The target is a flavin reductase like domain-containing protein from unclassified Pelagibacteraceae, and the sequence used may be a single domain of it. The site is a surface of β-strands and adjoining loops, where hydrophobic side chains lie among small polar residues and accessible backbone groups.

Target sequence: MKKKQTLTSVFSLFSTGITIVTNGTKKSEYFGCTINSFTSVSLNPAMFLFCLGNDNKHLKTFKLQSPLNINILSNSQKSLSNKFAGRLKDRWKNLDYDLSKNKVPYFKKSLGLIEAKVFQKILAGDHTILLCKIINYSNFNSKKPLIYYKSKYQTI

Starting design, a 63-residue minibinder: GIKYNFPPPDSPQSQKLLATLLAAARNSKEAKNNPVIRDLLRQLKEHFKDNPEAVREIEEALS

Modelled complex:
Amino acid sequence: MKKKQTLTSVFSLFSTGITIVTNGTKKSEYFGCTINSFTSVSLNPAMFLFCLGNDNKHLKTFKLQSPLNINILSNSQKSLSNKFAGRLKDRWKNLDYDLSKNKVPYFKKSLGLIEAKVFQKILAGDHTILLCKIINYSNFNSKKPLIYYKSKYQTI
Amino acid sequence: GIKYNFPPPDSPQSQKLLATLLAAARNSKEAKNNPVIRDLLRQLKEHFKDNPEAVREIEEALS
């Protein structure tokens, strides 16, 4: 007997890493959002994109040329991923983070960090594509990735 | 203009990029008419030149 399918259930068959995009350069402005839409675009110039739903109230905070970070999550960060996937208030209270050179928060236990700036914002259906230029990147080695497959976190 | 150095055409990264941009151009007139999207798709057409189905999909999205 076939299981009822949705577009989301088919998308979930594509296993991905998990990232948290962060922005804001002052503590009153810090924002983070768990995403799995991170997509490399070009190595030179160094660029990537990610997508946010048009209903995301913080989409407007990703202004052209503004700084942001991509935190590539490690397998120890499932709880952090859930925190930034939800709608909980005070997500930054008592959270262990540092600031990268672009003054945007990042998470030290991550697998890797990309520091970037918004190059273009492109409306695409019910989402907006944020095309970004990479300014700096770091590999925090010795860690295993957090994986998302069939709507569940996995480790490898 | 920008000359993009895309990931290899047989890589999952290039395939995901192409799929994302094609979906955007097919489902949004704003995306289809965006000069950056059009330039990316034009350069991806050359990048995928040995894949006739990819070329056809790109040409259709740009038409």

All structures and binding outcomes are computed from models of the complex rather than measured. Each variant makes one mutation in the working design, the best binder up to that point, and is compared with it.

The first variant, T20N, changes a helix 1 threonine that only grazes target Leu49. In brief, the predicted outcome is far worse. The binder has no reliable placement on the target, so its new contacts are unknown. Asparagine is more polar and lacks threonine's methyl group, which may matter beside a leucine.

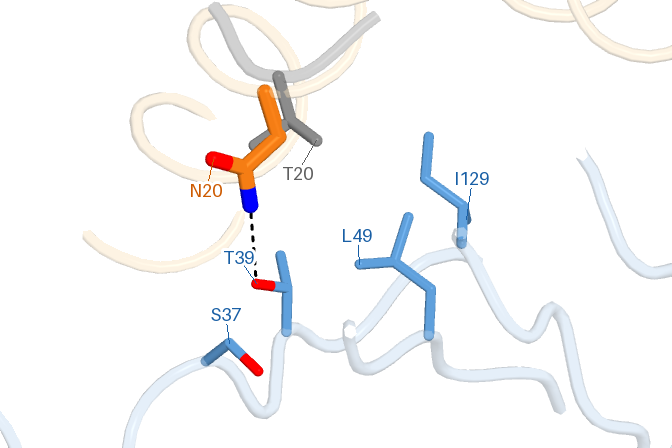
T20N near target Ser37, Thr39, Leu49 and Ile129, with the old side chain in gray, the new one in orange and target residues in blue. Only one of the repeated predictions is pictured each time, with dashes for its possible hydrogen bonds; only those that persist from model to model count as bonds in the text.

E30Y puts an aromatic ring in helix 2, where the glutamate rests against target Leu123. With this mutation, the binder is predicted to hold the target much less firmly. No dependable bound arrangement emerges, possibly because the ring is too bulky for a space that accepts a flexible glutamate.

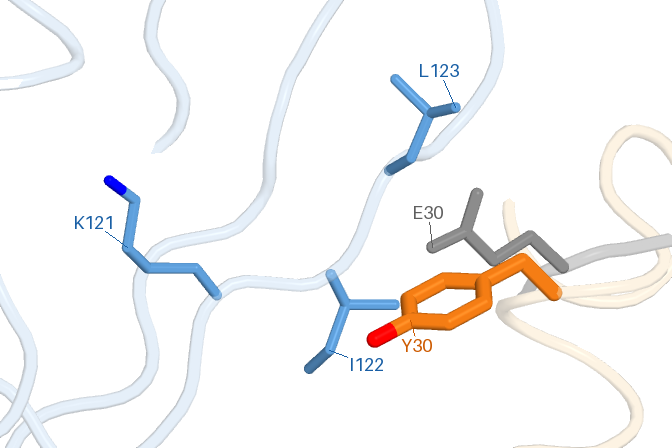
E30Y with target Lys121, Ile122 and Leu123.

E30D shortens the same glutamate beside target Leu123 by one methylene while keeping its charge. On this prediction, binding would be about the same, and the working design is unchanged. Aspartate still reaches Leu123, suggesting that the extra length is dispensable.

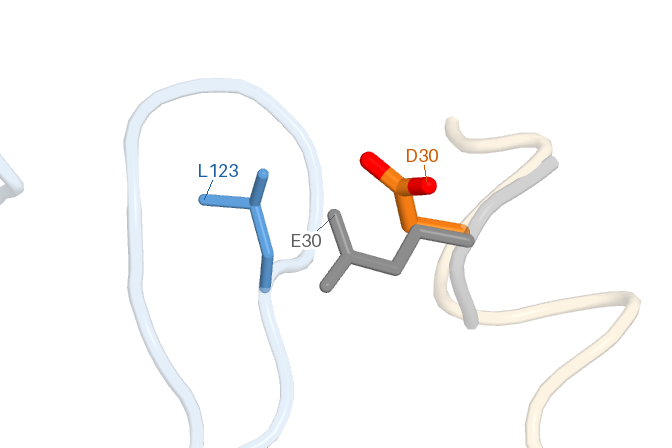
E30D beside target Leu123.

S28P replaces a loop serine that hydrogen-bonds to the backbone of target Leu123 and contacts target Ala124. Predicted affinity after the mutation stands far below that of the working design, and the binder's position becomes uncertain. Proline has neither a hydroxyl nor an amide hydrogen to donate to the target backbone, and its ring may also distort the loop.

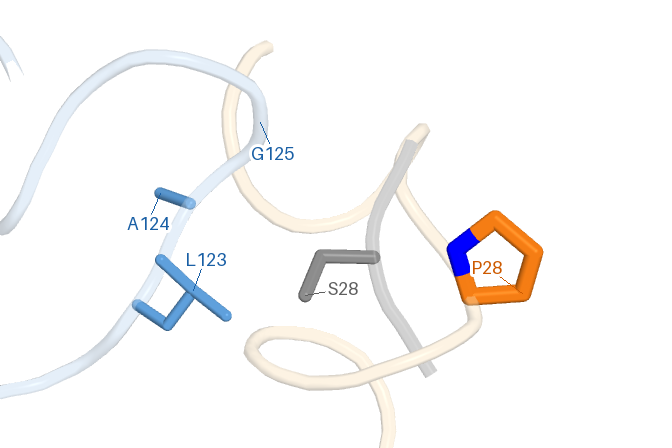
S28P with target Leu123, Ala124 and Gly125.

K16V alters a helix 1 lysine that donates a hydrogen bond to the backbone of target Phe38 and lies along target Thr39. Computationally, this variant binds very unfavorably compared with the working design. The model offers no trustworthy contacts, but a short, branched valine cannot reproduce the lysine's hydrogen bond, a likely cause of the loss.

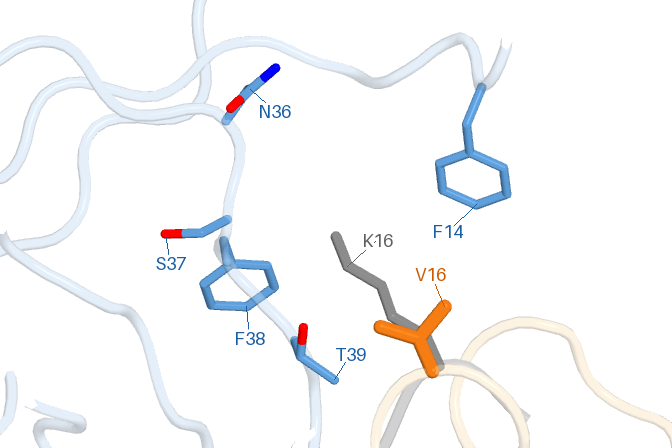
K16V with target Phe14, Asn36, Ser37, Phe38 and Thr39.

K16S substitutes a small polar residue for the same lysine, which meets target Phe38 and Thr39. The prediction can be summed up as far worse, with no well-defined complex. Since both valine and serine fail, the position probably depends on the lysine's long reach and terminal amine.

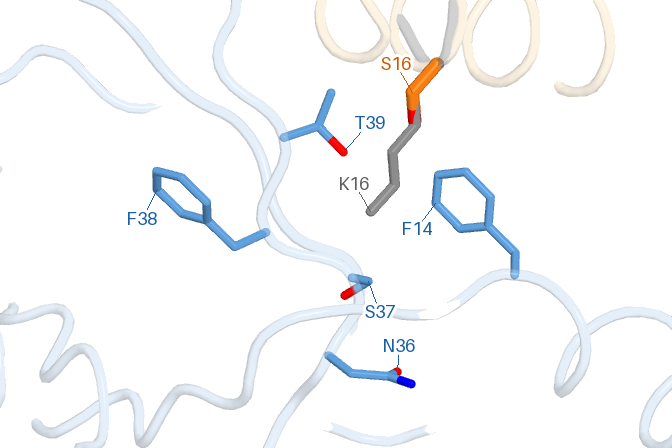
K16S with target Phe14 and the target segment from Asn36 to Thr39.

A31V enlarges a helix 2 alanine that lightly touches target Ile122 and Leu123. With valine here, the modeled binder holds the target much less firmly and finds no clear position. Although the neighbors are hydrophobic, the gap may be too narrow for a branched side chain.

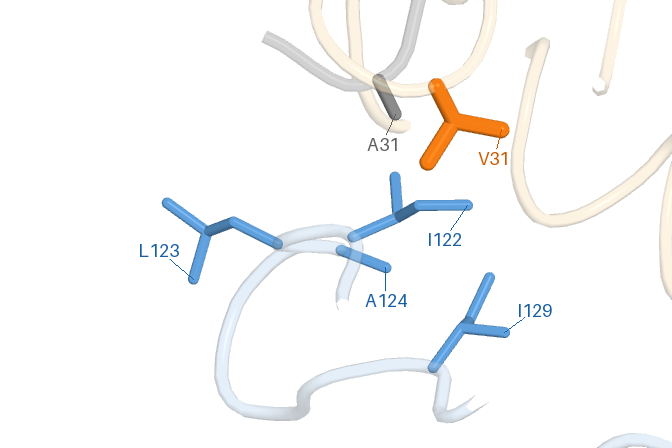
A31V with target Ile122, Leu123, Ala124 and Ile129.

L21A trims a helix 1 leucine that has only marginal contact with target Leu49. On this prediction, the mutation would make binding far weaker. The bound geometry is unresolved, and so slight a contact does not explain the drop. The leucine may instead support the packing of the binder's own helices.

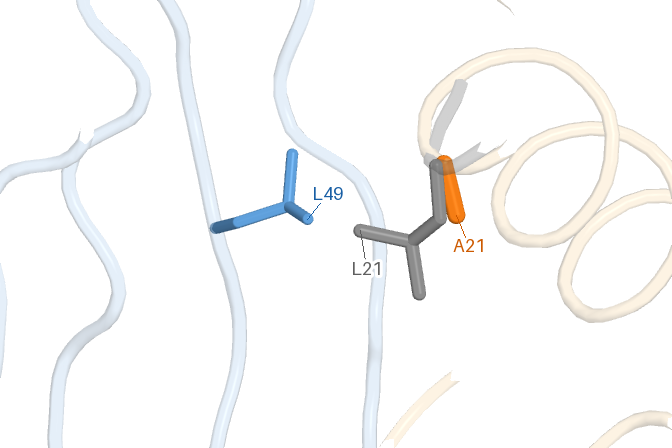
L21A near target Leu49.

A31E introduces an acid in place of the alanine that brushes target Ile122 and Leu123. Computed affinity stands far below that of the working design. The complex cannot be modeled with confidence; crowding and the cost of placing a charge against hydrophobic residues are both plausible causes.

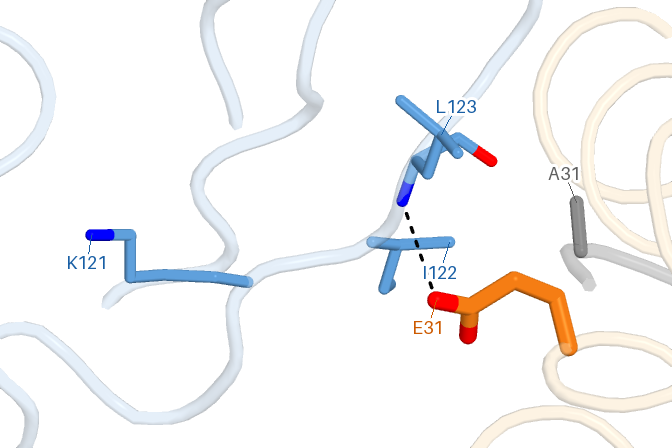
A31E with target Lys121, Ile122 and Leu123.

A31Q places an uncharged amide at the same spot, next to target Ile122 and Leu123. In the computation, this binder compares very unfavorably with the working design and again lacks a settled placement. Hydrophobic, acidic and neutral polar replacements all fail, which points to size as the shared problem.

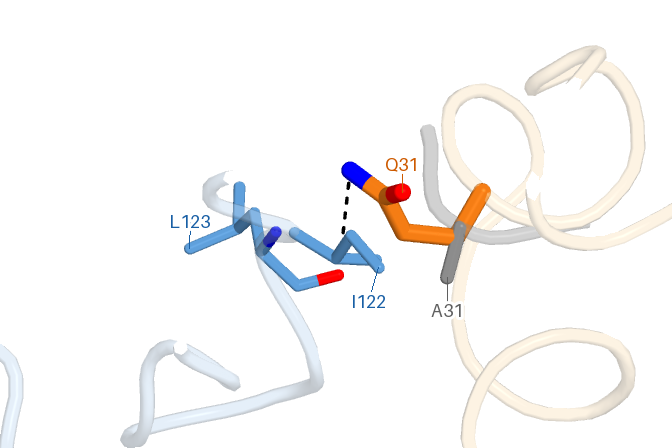
A31Q beside target Ile122 and Leu123.

Q15K changes a helix 1 glutamine that has no persistent contact with the target. In a word, the predicted result is better, and this variant becomes the working design. The lysine makes no lasting contact either, so the contacts do not explain the gain. An effect on overall charge or on the helix itself is possible.

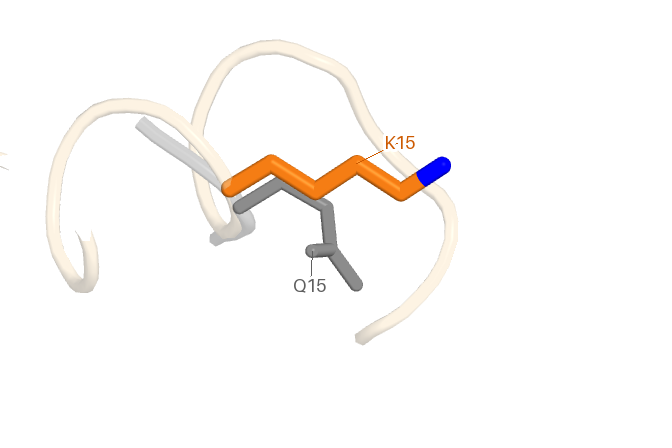
Q15K on the binder, with no target residue close enough to be drawn.

N5L replaces a loop asparagine whose main chain hydrogen-bonds to target Ser42 and to the backbone of target Leu43. With this mutation, the binder is expected to hold the target far less firmly. The leucine touches target Leu43 and Asn44 and pairs with both through the backbone, but the Ser42 bond is gone. Binder Tyr4 gains contact with target Pro45, and binder Thr20 with target Leu49, while binder Ile2 and Gln13 lose target Phe119 and Ser40, respectively. The binder appears to shift into a fit whose new contacts do not repay those lost.

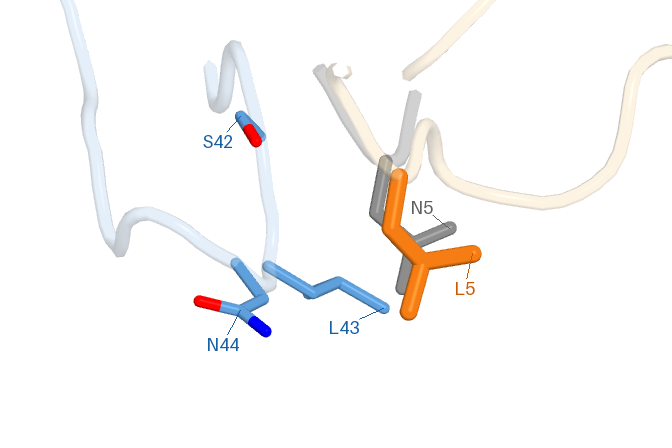
N5L with target Ser42, Leu43 and Asn44.

I2G removes the side chain of a loop isoleucine that sits against target Pro45 and Phe119. According to the model, this would make binding much weaker, and no reliable complex results. Glycine gives up the hydrophobic contact and adds flexibility, probably releasing the binder's N-terminal segment.

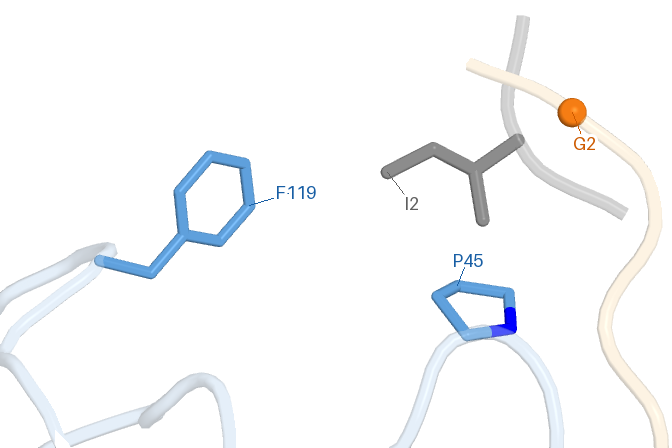
I2G with target Pro45 and Phe119.

Y4R exchanges a tyrosine in the same loop, in contact with target Ser42 and Met47, for arginine. Predicted affinity falls far below that of the working design, and the variant's placement is in doubt. A flexible, charged side chain is likely a poor substitute for a flat ring against methionine.

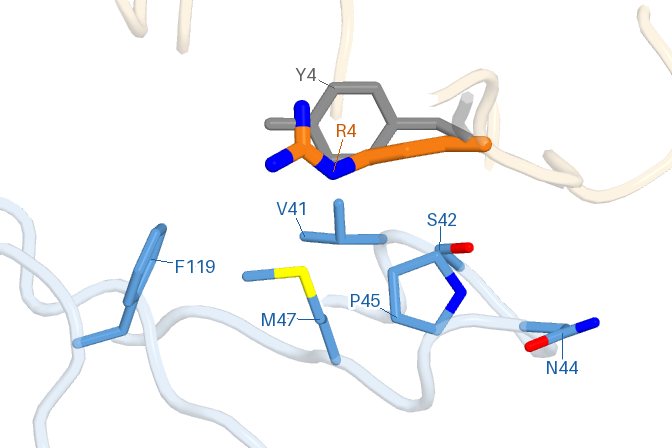
Y4R laid onto the earlier design's pose, with target Val41, Ser42, Asn44, Pro45, Met47 and Phe119.

E30G strips the side chain from the helix 2 glutamate that leans on target Leu123. Computationally, the variant binds unfavorably compared with the working design. Glycine retains only a faint contact with Leu123 and may loosen the helix. Taken with the aspartate and tyrosine variants, this suggests a preference for moderate size, perhaps with a negative charge.

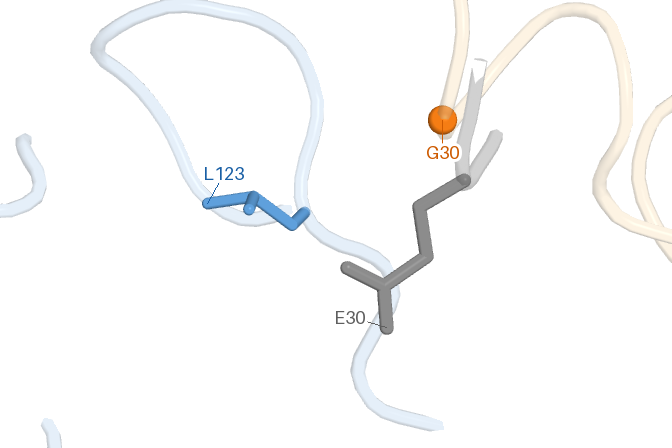
E30G beside target Leu123.

N34H replaces a loop asparagine that lies against target Ile122. Put briefly, the prediction is far better, and the mutation joins Q15K in the working design. Histidine keeps the Ile122 contact, while binder Ser28 loses its hydrogen bond to the backbone of target Leu123. The imidazole ring may cover the isoleucine better than an amide does, although the contacts alone do not account for so large a gain.

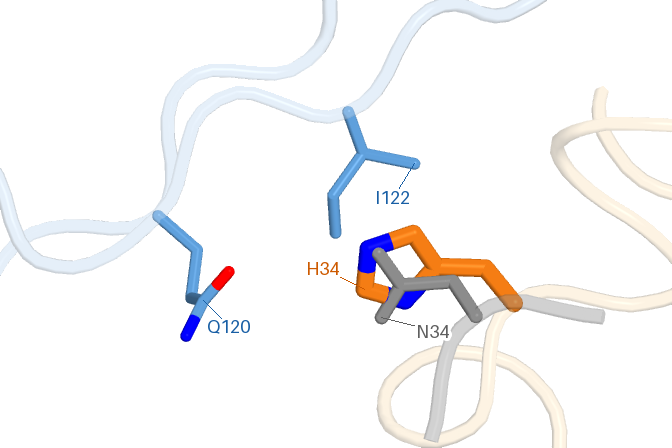
N34H with target Gln120 and Ile122.

L17F enlarges a helix 1 leucine seated on target Thr39 and Val41. With phenylalanine, the binder is predicted to hold the target much less firmly. The ring keeps Val41 but trades Thr39 for target Leu49. Binder Tyr4 and Thr20 pick up target Pro45 and Leu49, respectively, and binder Asn5 adds a backbone bond with target Asn44. However, binder Lys16 and Ser28 lose their respective hydrogen bonds to the backbone of target Asn36 and Gly125. The added bulk probably displaces the binder enough to break these bonds.

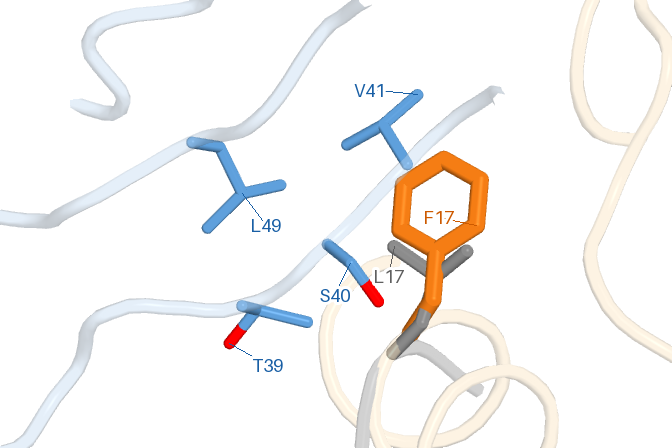
L17F with target Thr39, Ser40, Val41 and Leu49.

Y4F removes the hydroxyl from the loop tyrosine, which now contacts target Val41, Ser42 and Met47. On this prediction, the mutation would make binding weaker. Phenylalanine keeps Ser42 and Met47 but loses Val41. Binder Ser28 switches its hydrogen bond from the backbone of target Gly125 to that of Leu123, and binder Val36 loses target Ile122. The penalty is milder than with arginine, suggesting that the ring does much of the work and the hydroxyl refines the fit.

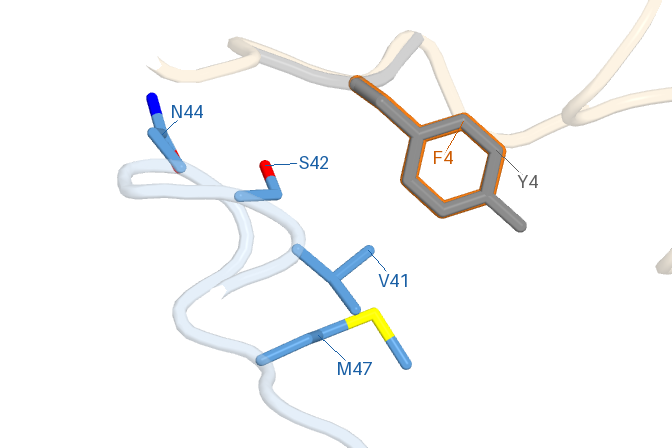
Y4F with target Val41, Ser42, Asn44 and Met47.

The best design overall carries Q15K and N34H. It is predicted to bind far better than the starting design, and its interface is modeled with confidence.

Final design: GIKYNFPPPDSPQSKKLLATLLAAARNSKEAKNHPVIRDLLRQLKEHFKDNPEAVREIEEALS

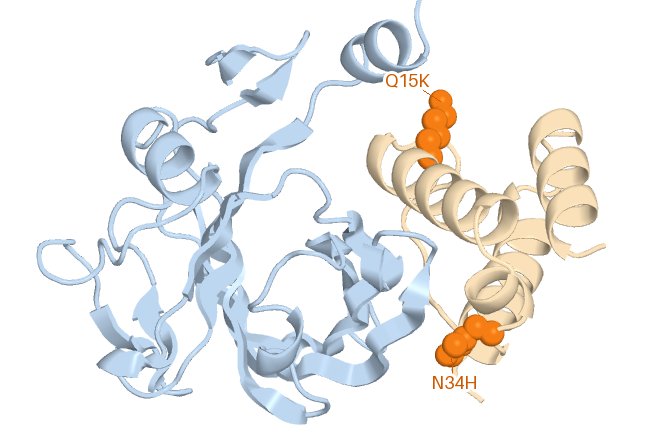
The final complex, with the target in pale blue, the binder in pale orange and the side chains changed by Q15K and N34H as orange spheres.

The predictions favor a binder that engages three parts of this site. In the binder's N-terminal loop, they favor a hydrophobic Ile2 against target Pro45 and Phe119, a tyrosine at position 4 over target Val41, Ser42 and Met47, and Asn5 with its main chain bonded to target Ser42 and Leu43. In helix 1, they favor a long hydrogen-bond donor, Lys16, reaching the backbone of target Asn36 and Phe38, and a leucine-sized residue at position 17 on target Thr39 and Val41. Binder Lys15, Thr20 and Leu21 are preferred despite little or no direct contact. Around target Ile122 to Gly125, the favored binder residues are a hydrogen-bonding serine at 28, glutamate or aspartate at 30, a small alanine at 31 and histidine at 34.

The predictions argue against added bulk at binder positions 17, 30 and 31, shorter side chains at 2, 16 and 21, and arginine or phenylalanine at 4. They also disfavor leucine at 5, asparagine at 20, proline at 28 and glycine at 30. New hydrophobic contacts are not expected to help here when they come at the expense of existing hydrogen bonds to the target.